# Fitting a nanobody to the helices of FliS

The chemical problem at this site is a hydrophobic strip bordered by charge. The target's helices offer leucines, isoleucines and alanines, with several glutamates and an arginine beside them. A binder has to cover the nonpolar surface while leaving those charged groups either a partner or access to water.

The target is the flagellar secretion chaperone FliS from Parasphingorhabdus, and the binder is a nanobody. Every structure and binding effect here is computed, so treat each as a plausible estimate that nobody has measured.

Target sequence: MPALSYTNKASLYQNVGRESHVAGASPHQLIDILFDELMLKLDQVIRFYNAGELGRALESRAKALSILSGLQVSLDHDNGGELAAALMEIYSEAARRINQSPSEKLPEQIESAQVIIGEIASAWKAIG

Starting nanobody: QVQLQESGGGLVQPGGSLRLSCAASGLTSSIGIIGWFRQAPGKEREFVAMIDRSDGGTDYADSVKGRFTISRDNGKNTVYLQMDSLKPEDTAVYYCAAELFLSSRYSNPELYISWGQGTQVTVSS

Co-folded model of the target and the binder:
Amino acid sequence: MPALSYTNKASLYQNVGRESHVAGASPHQLIDILFDELMLKLDQVIRFYNAGELGRALESRAKALSILSGLQVSLDHDNGGELAAALMEIYSEAARRINQSPSEKLPEQIESAQVIIGEIASAWKAIG
Amino acid sequence: QVQLQESGGGLVQPGGSLRLSCAASGLTSSIGIIGWFRQAPGKEREFVAMIDRSDGGTDYADSVKGRFTISRDNGKNTVYLQMDSLKPEDTAVYYCAAELFLSSRYSNPELYISWGQGTQVTVSS
Repeated sequence: MPALSYTNKASLYQNVGRESHVAGASPHQLIDILFDELMLKLDQVIRFYNAGELGRALESRAKALSILSGLQVSLDHDNGGELAAALMEIYSEAARRINQSPSEKLPEQIESAQVIIGEIASAWKAIG
Repeated sequence: QVQLQESGGGLVQPGGSLRLSCAASGLTSSIGIIGWFRQAPGKEREFVAMIDRSDGGTDYADSVKGRFTISRDNGKNTVYLQMDSLKPEDTAVYYCAAELFLSSRYSNPELYISWGQGTQVTVSS
């Protein structure tokens, strides 16, 4: 991700290091943890759904959407510029894919969101 | 919000040529990829060509390499697909799409967050 490679990573997400309760973690590590947790909750949606546990699947989906909302709210549009705006577009599309009504296609819908979230997460890890 | 609109489709004889245009608006960054995909009836969307908006780099599906050329205008807001030596197998709805990262997986349509409505290309005797 050439754009992420040259961007001051602290400028993309405001207040992460100052408001986080994860002791000893850098701002980059805190965002990386959020991506890991988001991907874990999405995987849990698929696993609970396939196990016939729809209630637990929907609970995991709600947790995933909460993490994603935190990533969106944390974007620093004043200092992140056009890259922060692009990330907001991408997070909005990921949220749309996750938040569709439950159906037999729920695993495919979640996997499609994981594709675009995974691209961001990999790029973020690479610049750390 | 990124919005894309294709134009330039139509009916053409085998061996003929068409030029498709993709007008992009709402892009707040010059980073990312514009891709062309096509879909024939009863088939999945398949990758045709891409252009990297930042440096002009291109790639093509093997089935169109040497016959199709992707390019952009000086303002980088319009992308063109010049299609030469058209064959009946090229008949499809052609879509342009935007991916906001420079992903090496640019042939995967799931990475594209915005899509045009499509333009029909028909190659028939």

Numbering runs sequentially along each chain and follows no antibody scheme. At the start, CDR3 makes most of the contacts. Its L100, F101, L111 and I113 lie against the helices, its S103 and R105 engage target E119, and its E110 makes a backbone hydrogen bond with target R97. Each round mutates the best design so far, called the baseline, and is compared with it.

## Round 1: S29P and S103T

This pair is predicted to weaken binding. In the baseline, CDR1 residue S29 rests against target E82, and CDR3 residue S103 hydrogen bonds to target E119. The variant cannot be placed reliably, so its contacts are unknown. Proline restricts the backbone and threonine adds a methyl beside the hydroxyl. Either could disturb its loop, and neither is kept.

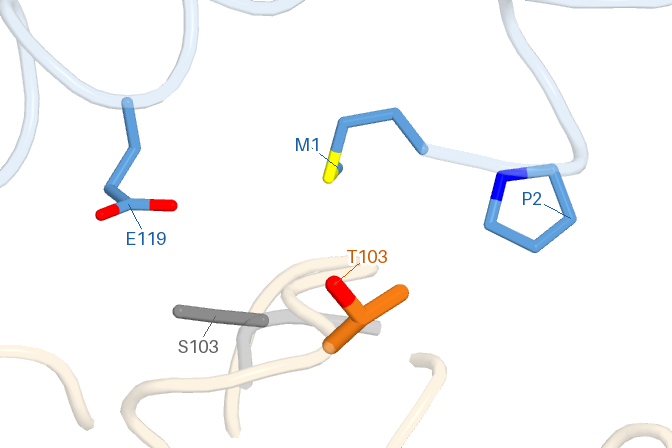
S103T near target M1, P2 and E119, with the variant laid onto the baseline pose; the old side chain is gray, the new one orange and the target residues blue. Each close-up shows one of several predicted models, with close polar atoms joined by dashes; the discussion ignores those that don't recur across predictions.

## Round 2: S103P

Predicted binding falls with this single mutation. Proline has no hydroxyl to donate to target E119, and no trustworthy pose emerges. Losing that hydrogen bond is a plausible cause, though the ring also removes a backbone NH and may reshape CDR3. The serine stays.

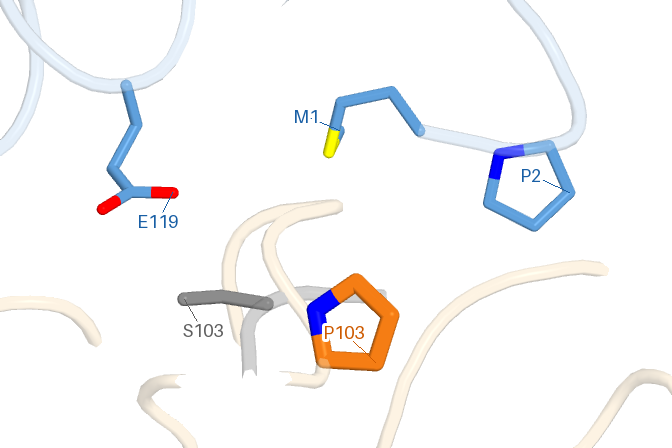
S103P overlaid on the baseline pose, beside target M1, P2 and E119.

## Round 3: L102I and L111Y

Together these are expected to weaken binding. Binder L102 has no consistent target contact, whereas L111 sits against target V115, I116 and E119. The variant's placement is uncertain. A larger, hydroxyl-tipped ring may fit that patch poorly, but the branching of isoleucine could also affect the loop, and the two effects cannot be separated. The starting design remains the baseline.

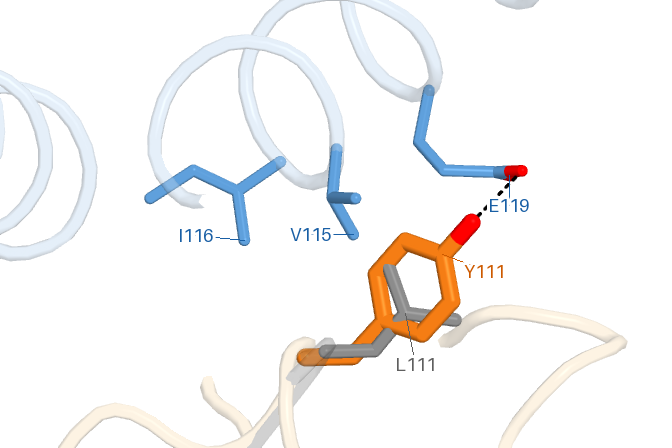
L111Y with target V115, I116 and E119.

## Round 4: F101D and L111V

The prediction is weaker binding, and both mutations are dropped. Binder F101 lies on target I90 and I120, so aspartate would bring a charge to a nonpolar surface. Valine at 111 shortens the side chain that reaches target V115 and I116. Both are reasonable suspects, but there is no dependable pose to check them against.

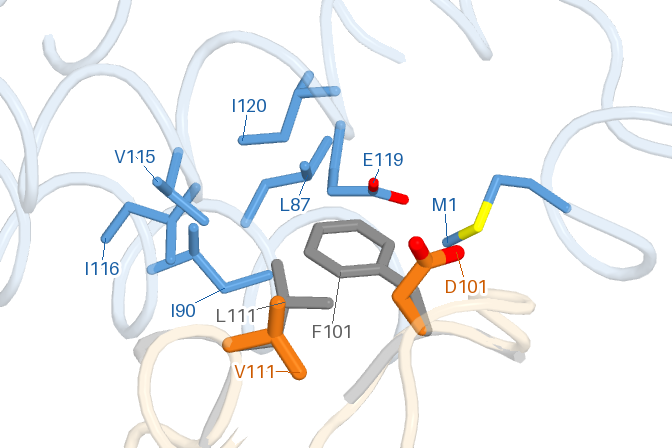
F101D and L111V laid onto the baseline pose, with target M1, L87, I90, V115, I116, E119 and I120.

## Round 5: L102S

This mutation is predicted to strengthen binding greatly. Where leucine has no steady partner, serine touches target P2. CDR1 gains contacts too: binder L27 meets target A85 and A86, and binder S29 hydrogen bonds to target E82. Meanwhile, binder F101 loses target I120 and binder L111 loses target I116.

Such scattered changes suggest that a small polar residue lets the nanobody settle differently, since the P2 contact alone seems too modest to explain the gain. L102S joins the baseline.

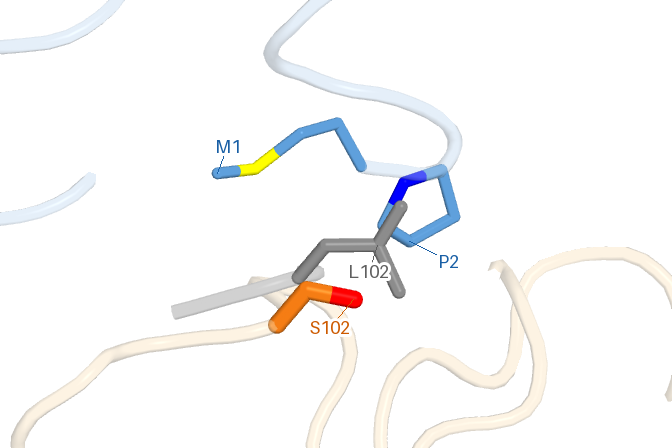
L102S beside target M1 and P2.

## Round 6: L27N and S103Y

Modelled binding drops sharply. Binder L27 covers target E82, A85 and A86, and a polar amide is a less natural partner for those alanines. At binder 103, tyrosine carries its hydroxyl much farther out than serine does, probably too far for the same bond to target E119. The variant has no reliable pose, and either mutation could be responsible. Both are discarded.

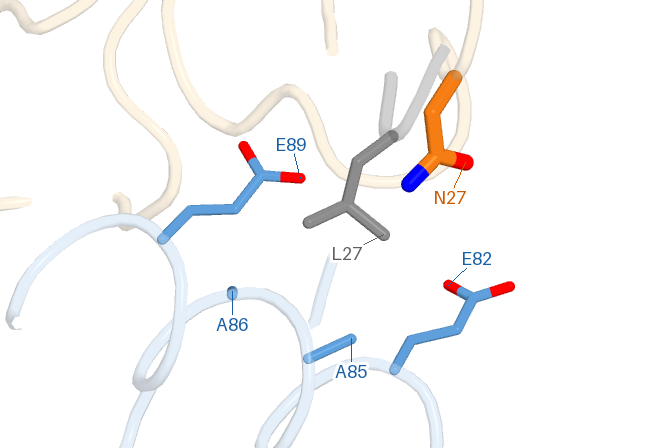
L27N with target E82, A85, A86 and E89.

## Round 7: I113L

This swap is predicted to weaken binding by a large margin. In the baseline, binder I113 contacts target E89, I90, E93 and I116. Leucine keeps only I90 and E93, and the neighbouring binder Y112 loses its backbone hydrogen bond to target R97.

The two side chains are isomers, which points to shape as the cause. Branching next to the backbone may both fill this spot and position the adjacent main chain. Isoleucine stays.

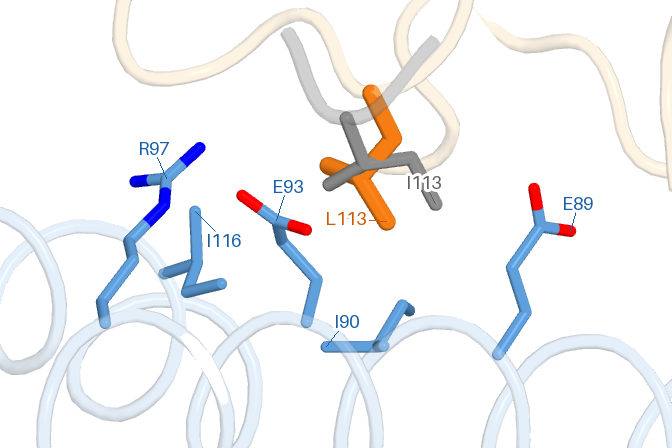
I113L among target E89, I90, E93, R97 and I116.

## Round 8: L100M and Y112H

Much weaker binding is predicted for this pair. Binder L100 rests on target A86 and I90, and binder Y112 makes the backbone bond to target R97. Neither replacement can be located with confidence. Methionine is more flexible than leucine, and histidine might change how the loop supports its backbone, but those are guesses. The baseline is unchanged.

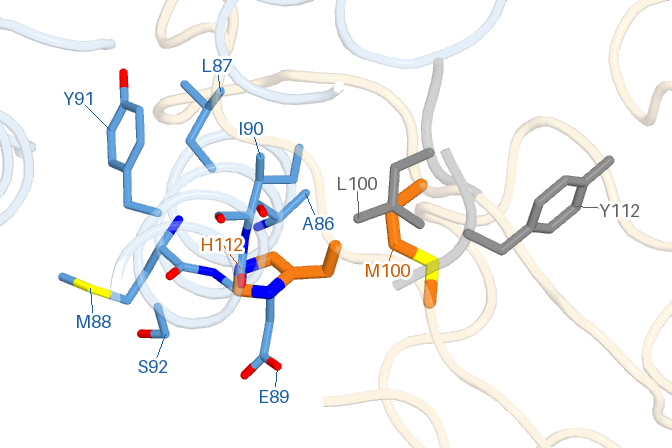
L100M and Y112H superposed on the baseline pose, with target residues A86 through S92.

## Round 9: I31F and E110N

These two are predicted to strengthen binding. Binder I31 has no steady contact, but phenylalanine reaches target A3, E82, L83 and A86. Nearby, binder S29 leans on target E82, and binder S30 gains backbone and side-chain hydrogen bonds to it. In exchange, binder Q1 loses its backbone bond to target E89, and binder L27 leaves target A85 and A86.

At binder 110, asparagine keeps the backbone bond to target R97 and the packing against S112 and V115, while removing a negative charge near an acidic surface. The new ring is the more visible change, but neither mutation is tested alone. Both are carried forward with L102S.

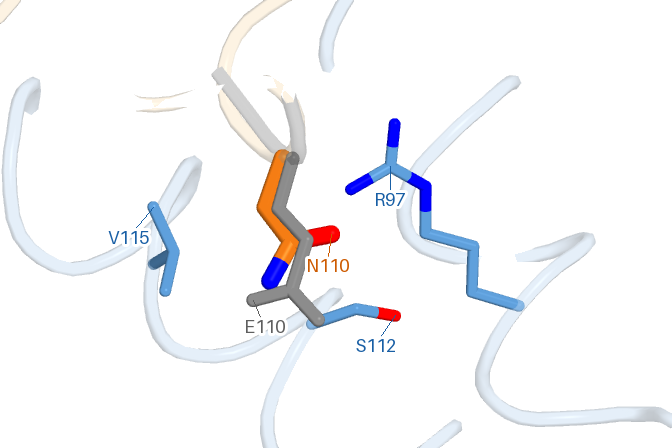
E110N with target R97, S112 and V115.

## Round 10: F101I

Computed binding weakens. In this baseline, binder F101 fills a hydrophobic pocket made of target A3, L4, L83, L87, I90, I120 and A123. Isoleucine gives up that packing and makes a backbone-to-backbone hydrogen bond with A3. Binder L100 picks up target A86, while binder S30 loses a hydrogen bond to target E82. Being nonpolar is apparently insufficient without the ring's size and reach, so F101 stays.

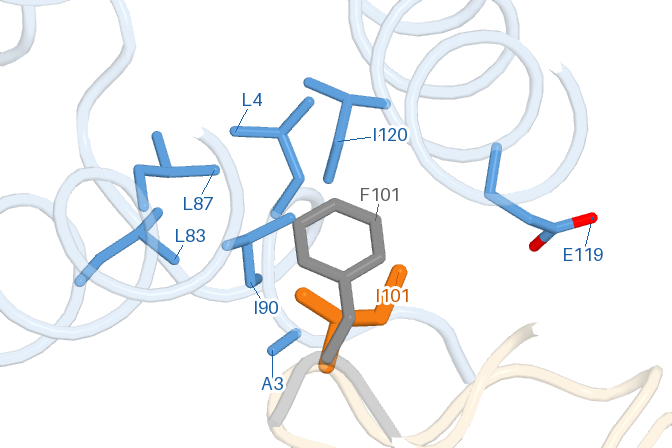
F101I surrounded by target A3, L4, L83, L87, I90, E119 and I120.

## Round 11: F101R and S104A

The predicted loss of binding is large. Arginine forms a salt bridge with target E119 in place of the pocket contacts, and binder 104 has no steady contact as either serine or alanine. CDR1 rearranges around target E82: S30 loses its hydrogen bonds, S29 trades packing for a hydrogen bond, and T28 comes into contact. Binder I113 also gains target I90.

The likely reading is that a salt bridge cannot pay for vacating the pocket, although S104A may contribute. Neither mutation is kept.

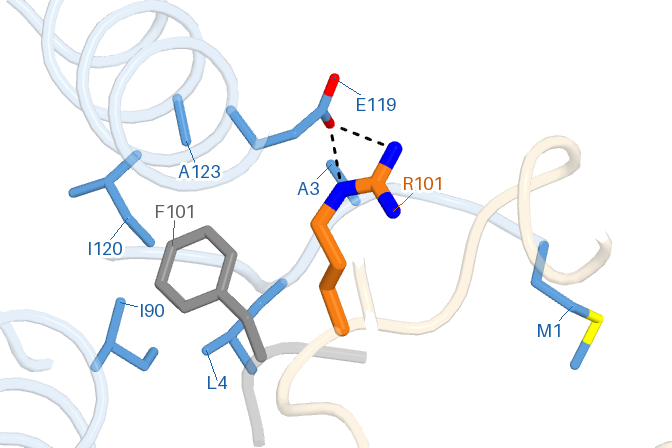
F101R with target M1, A3, L4, I90, E119, I120 and A123.

## Round 12: L111V

On its own, this mutation is expected to weaken binding severely. Leucine sits snugly against target V115, I116 and E119, whereas valine only grazes them. Binder L100 gains target A86, evidently without making up the difference. Valine is just one carbon smaller, so reach seems critical here. It may also have contributed in round 4, on an earlier baseline. L111 is retained.

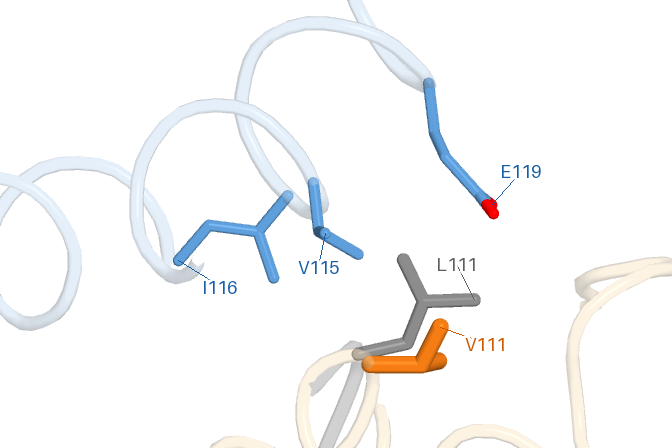
L111V facing target V115, I116 and E119.

## Round 13: S103Y and L111W

Binding is modelled as far weaker, and the baseline holds. Both original residues touch target E119, S103 through a hydrogen bond and L111 as part of its packing with V115 and I116. Two bulky rings could crowd this stretch of helix, though no convincing pose is available to show it. Every variant at either position has fared worse, but only S103P and L111V isolate a single change.

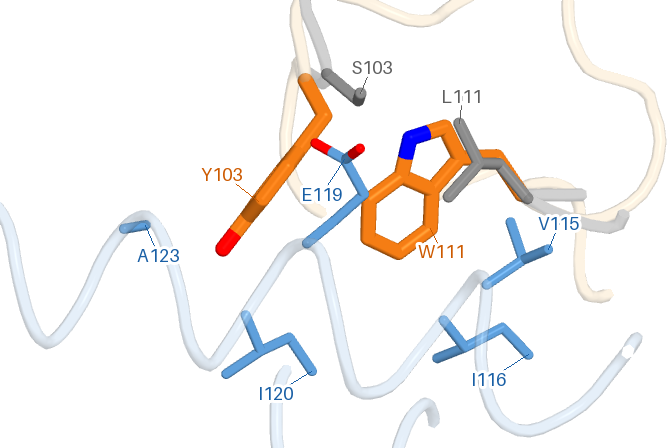
L111W and S103Y with target V115, I116, E119, I120 and A123.

## Round 14: N110H

Predicted binding is essentially unchanged. Histidine preserves the backbone bond to target R97 and the packing against S112 and V115, and it adds a hydrogen bond to S112. Binder F101 and S103 also gain packing against target E119. The extra contacts bring no clear benefit, perhaps because polar groups give up water to make them. Asparagine stays in the baseline.

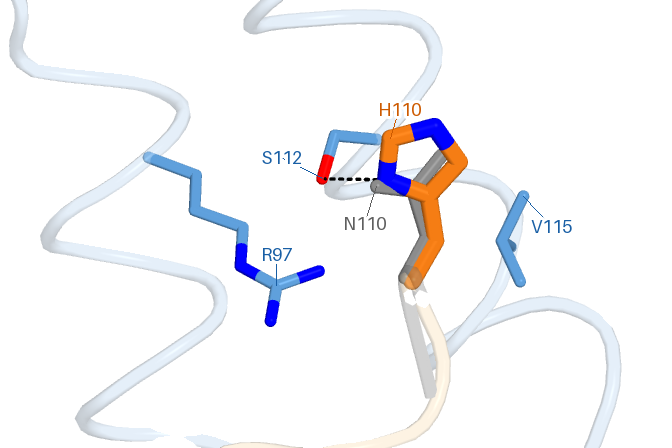
N110H beside target R97, S112 and V115.

## Round 15: L100W and I113H

This combination is predicted to weaken binding greatly. Binder L100 lies against target E89 and I90, and binder I113 against E89 and E93. The variant cannot be positioned with any certainty. Tryptophan may be too large for the space, and histidine lacks the branched aliphatic shape that seems to matter in round 7. Both are dropped.

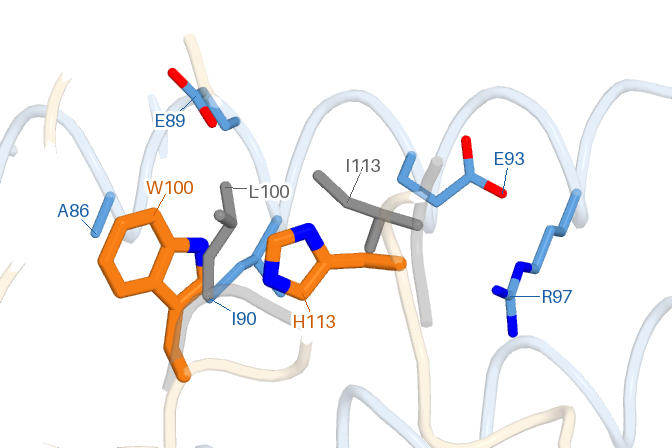
L100W and I113H with target A86, E89, I90, E93 and R97.

## Round 16: N110Y

Expected binding falls steeply. Asparagine's contacts with target R97, S112 and V115 give way to an unresolved pose. Glutamate, asparagine and histidine all maintain those contacts, so the position accepts varied chemistry, including a small ring. Tyrosine may simply exceed the room available, and it is not kept.

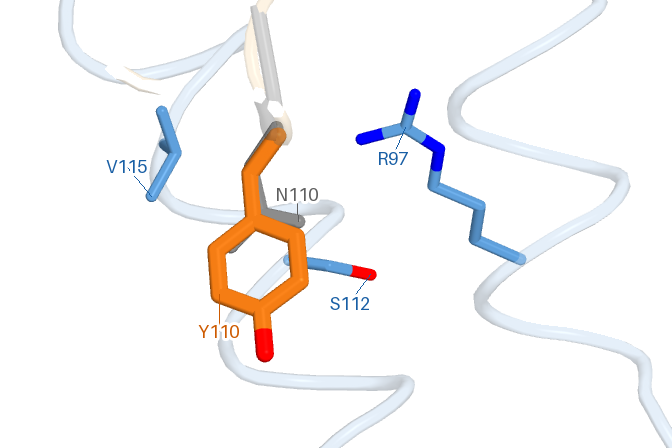
N110Y laid onto the baseline pose, near target R97, S112 and V115.

## The best design and what FliS asks of a binder

The best design comes from round 9 and carries I31F, L102S and E110N. It is predicted to bind far more strongly than the start, with a confidently modelled interface.

Final nanobody: QVQLQESGGGLVQPGGSLRLSCAASGLTSSFGIIGWFRQAPGKEREFVAMIDRSDGGTDYADSVKGRFTISRDNGKNTVYLQMDSLKPEDTAVYYCAAELFSSSRYSNPNLYISWGQGTQVTVSS

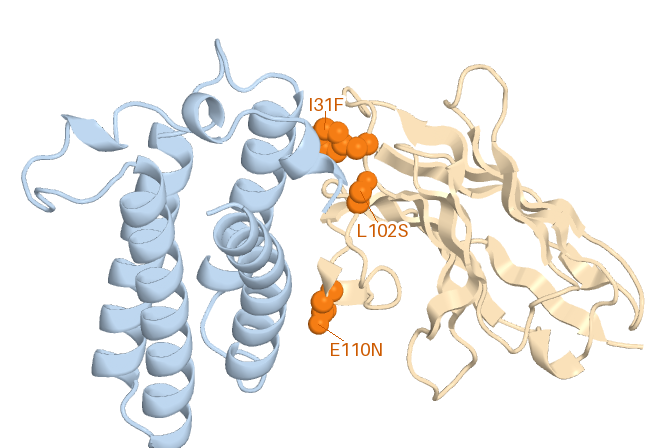
The whole final complex, with the target pale blue, the binder pale orange and the side chains changed by I31F, L102S and E110N as orange spheres.

The predictions favor a hydrophobic core with closely matched shapes. Binder F101 fills the pocket around target L87, I90 and I120, and binder F31 covers the adjoining surface at A3, L83 and A86. Leucine at binder 111 supplies the reach to target V115 and I116, while binder L100 and I113 lie along the helix bearing E89, I90 and E93. Even F101I, L111V and I113L, which stay nonpolar, cost predicted binding.

Around that core, the favored design meets the target's charges with polar groups. Binder S30 bonds to target E82, binder S103 and R105 engage target E119, and binder 110 and 112 make backbone bonds with target R97. Serine is strongly preferred to leucine at binder 102, and asparagine or histidine suits 110.

The predictions argue against proline at binder 103, tyrosine at 110 and smaller side chains at 101 or 111. With less certainty, because those mutations come in pairs, they also argue against charge at 101 and large aromatic rings at 100, 103 or 111.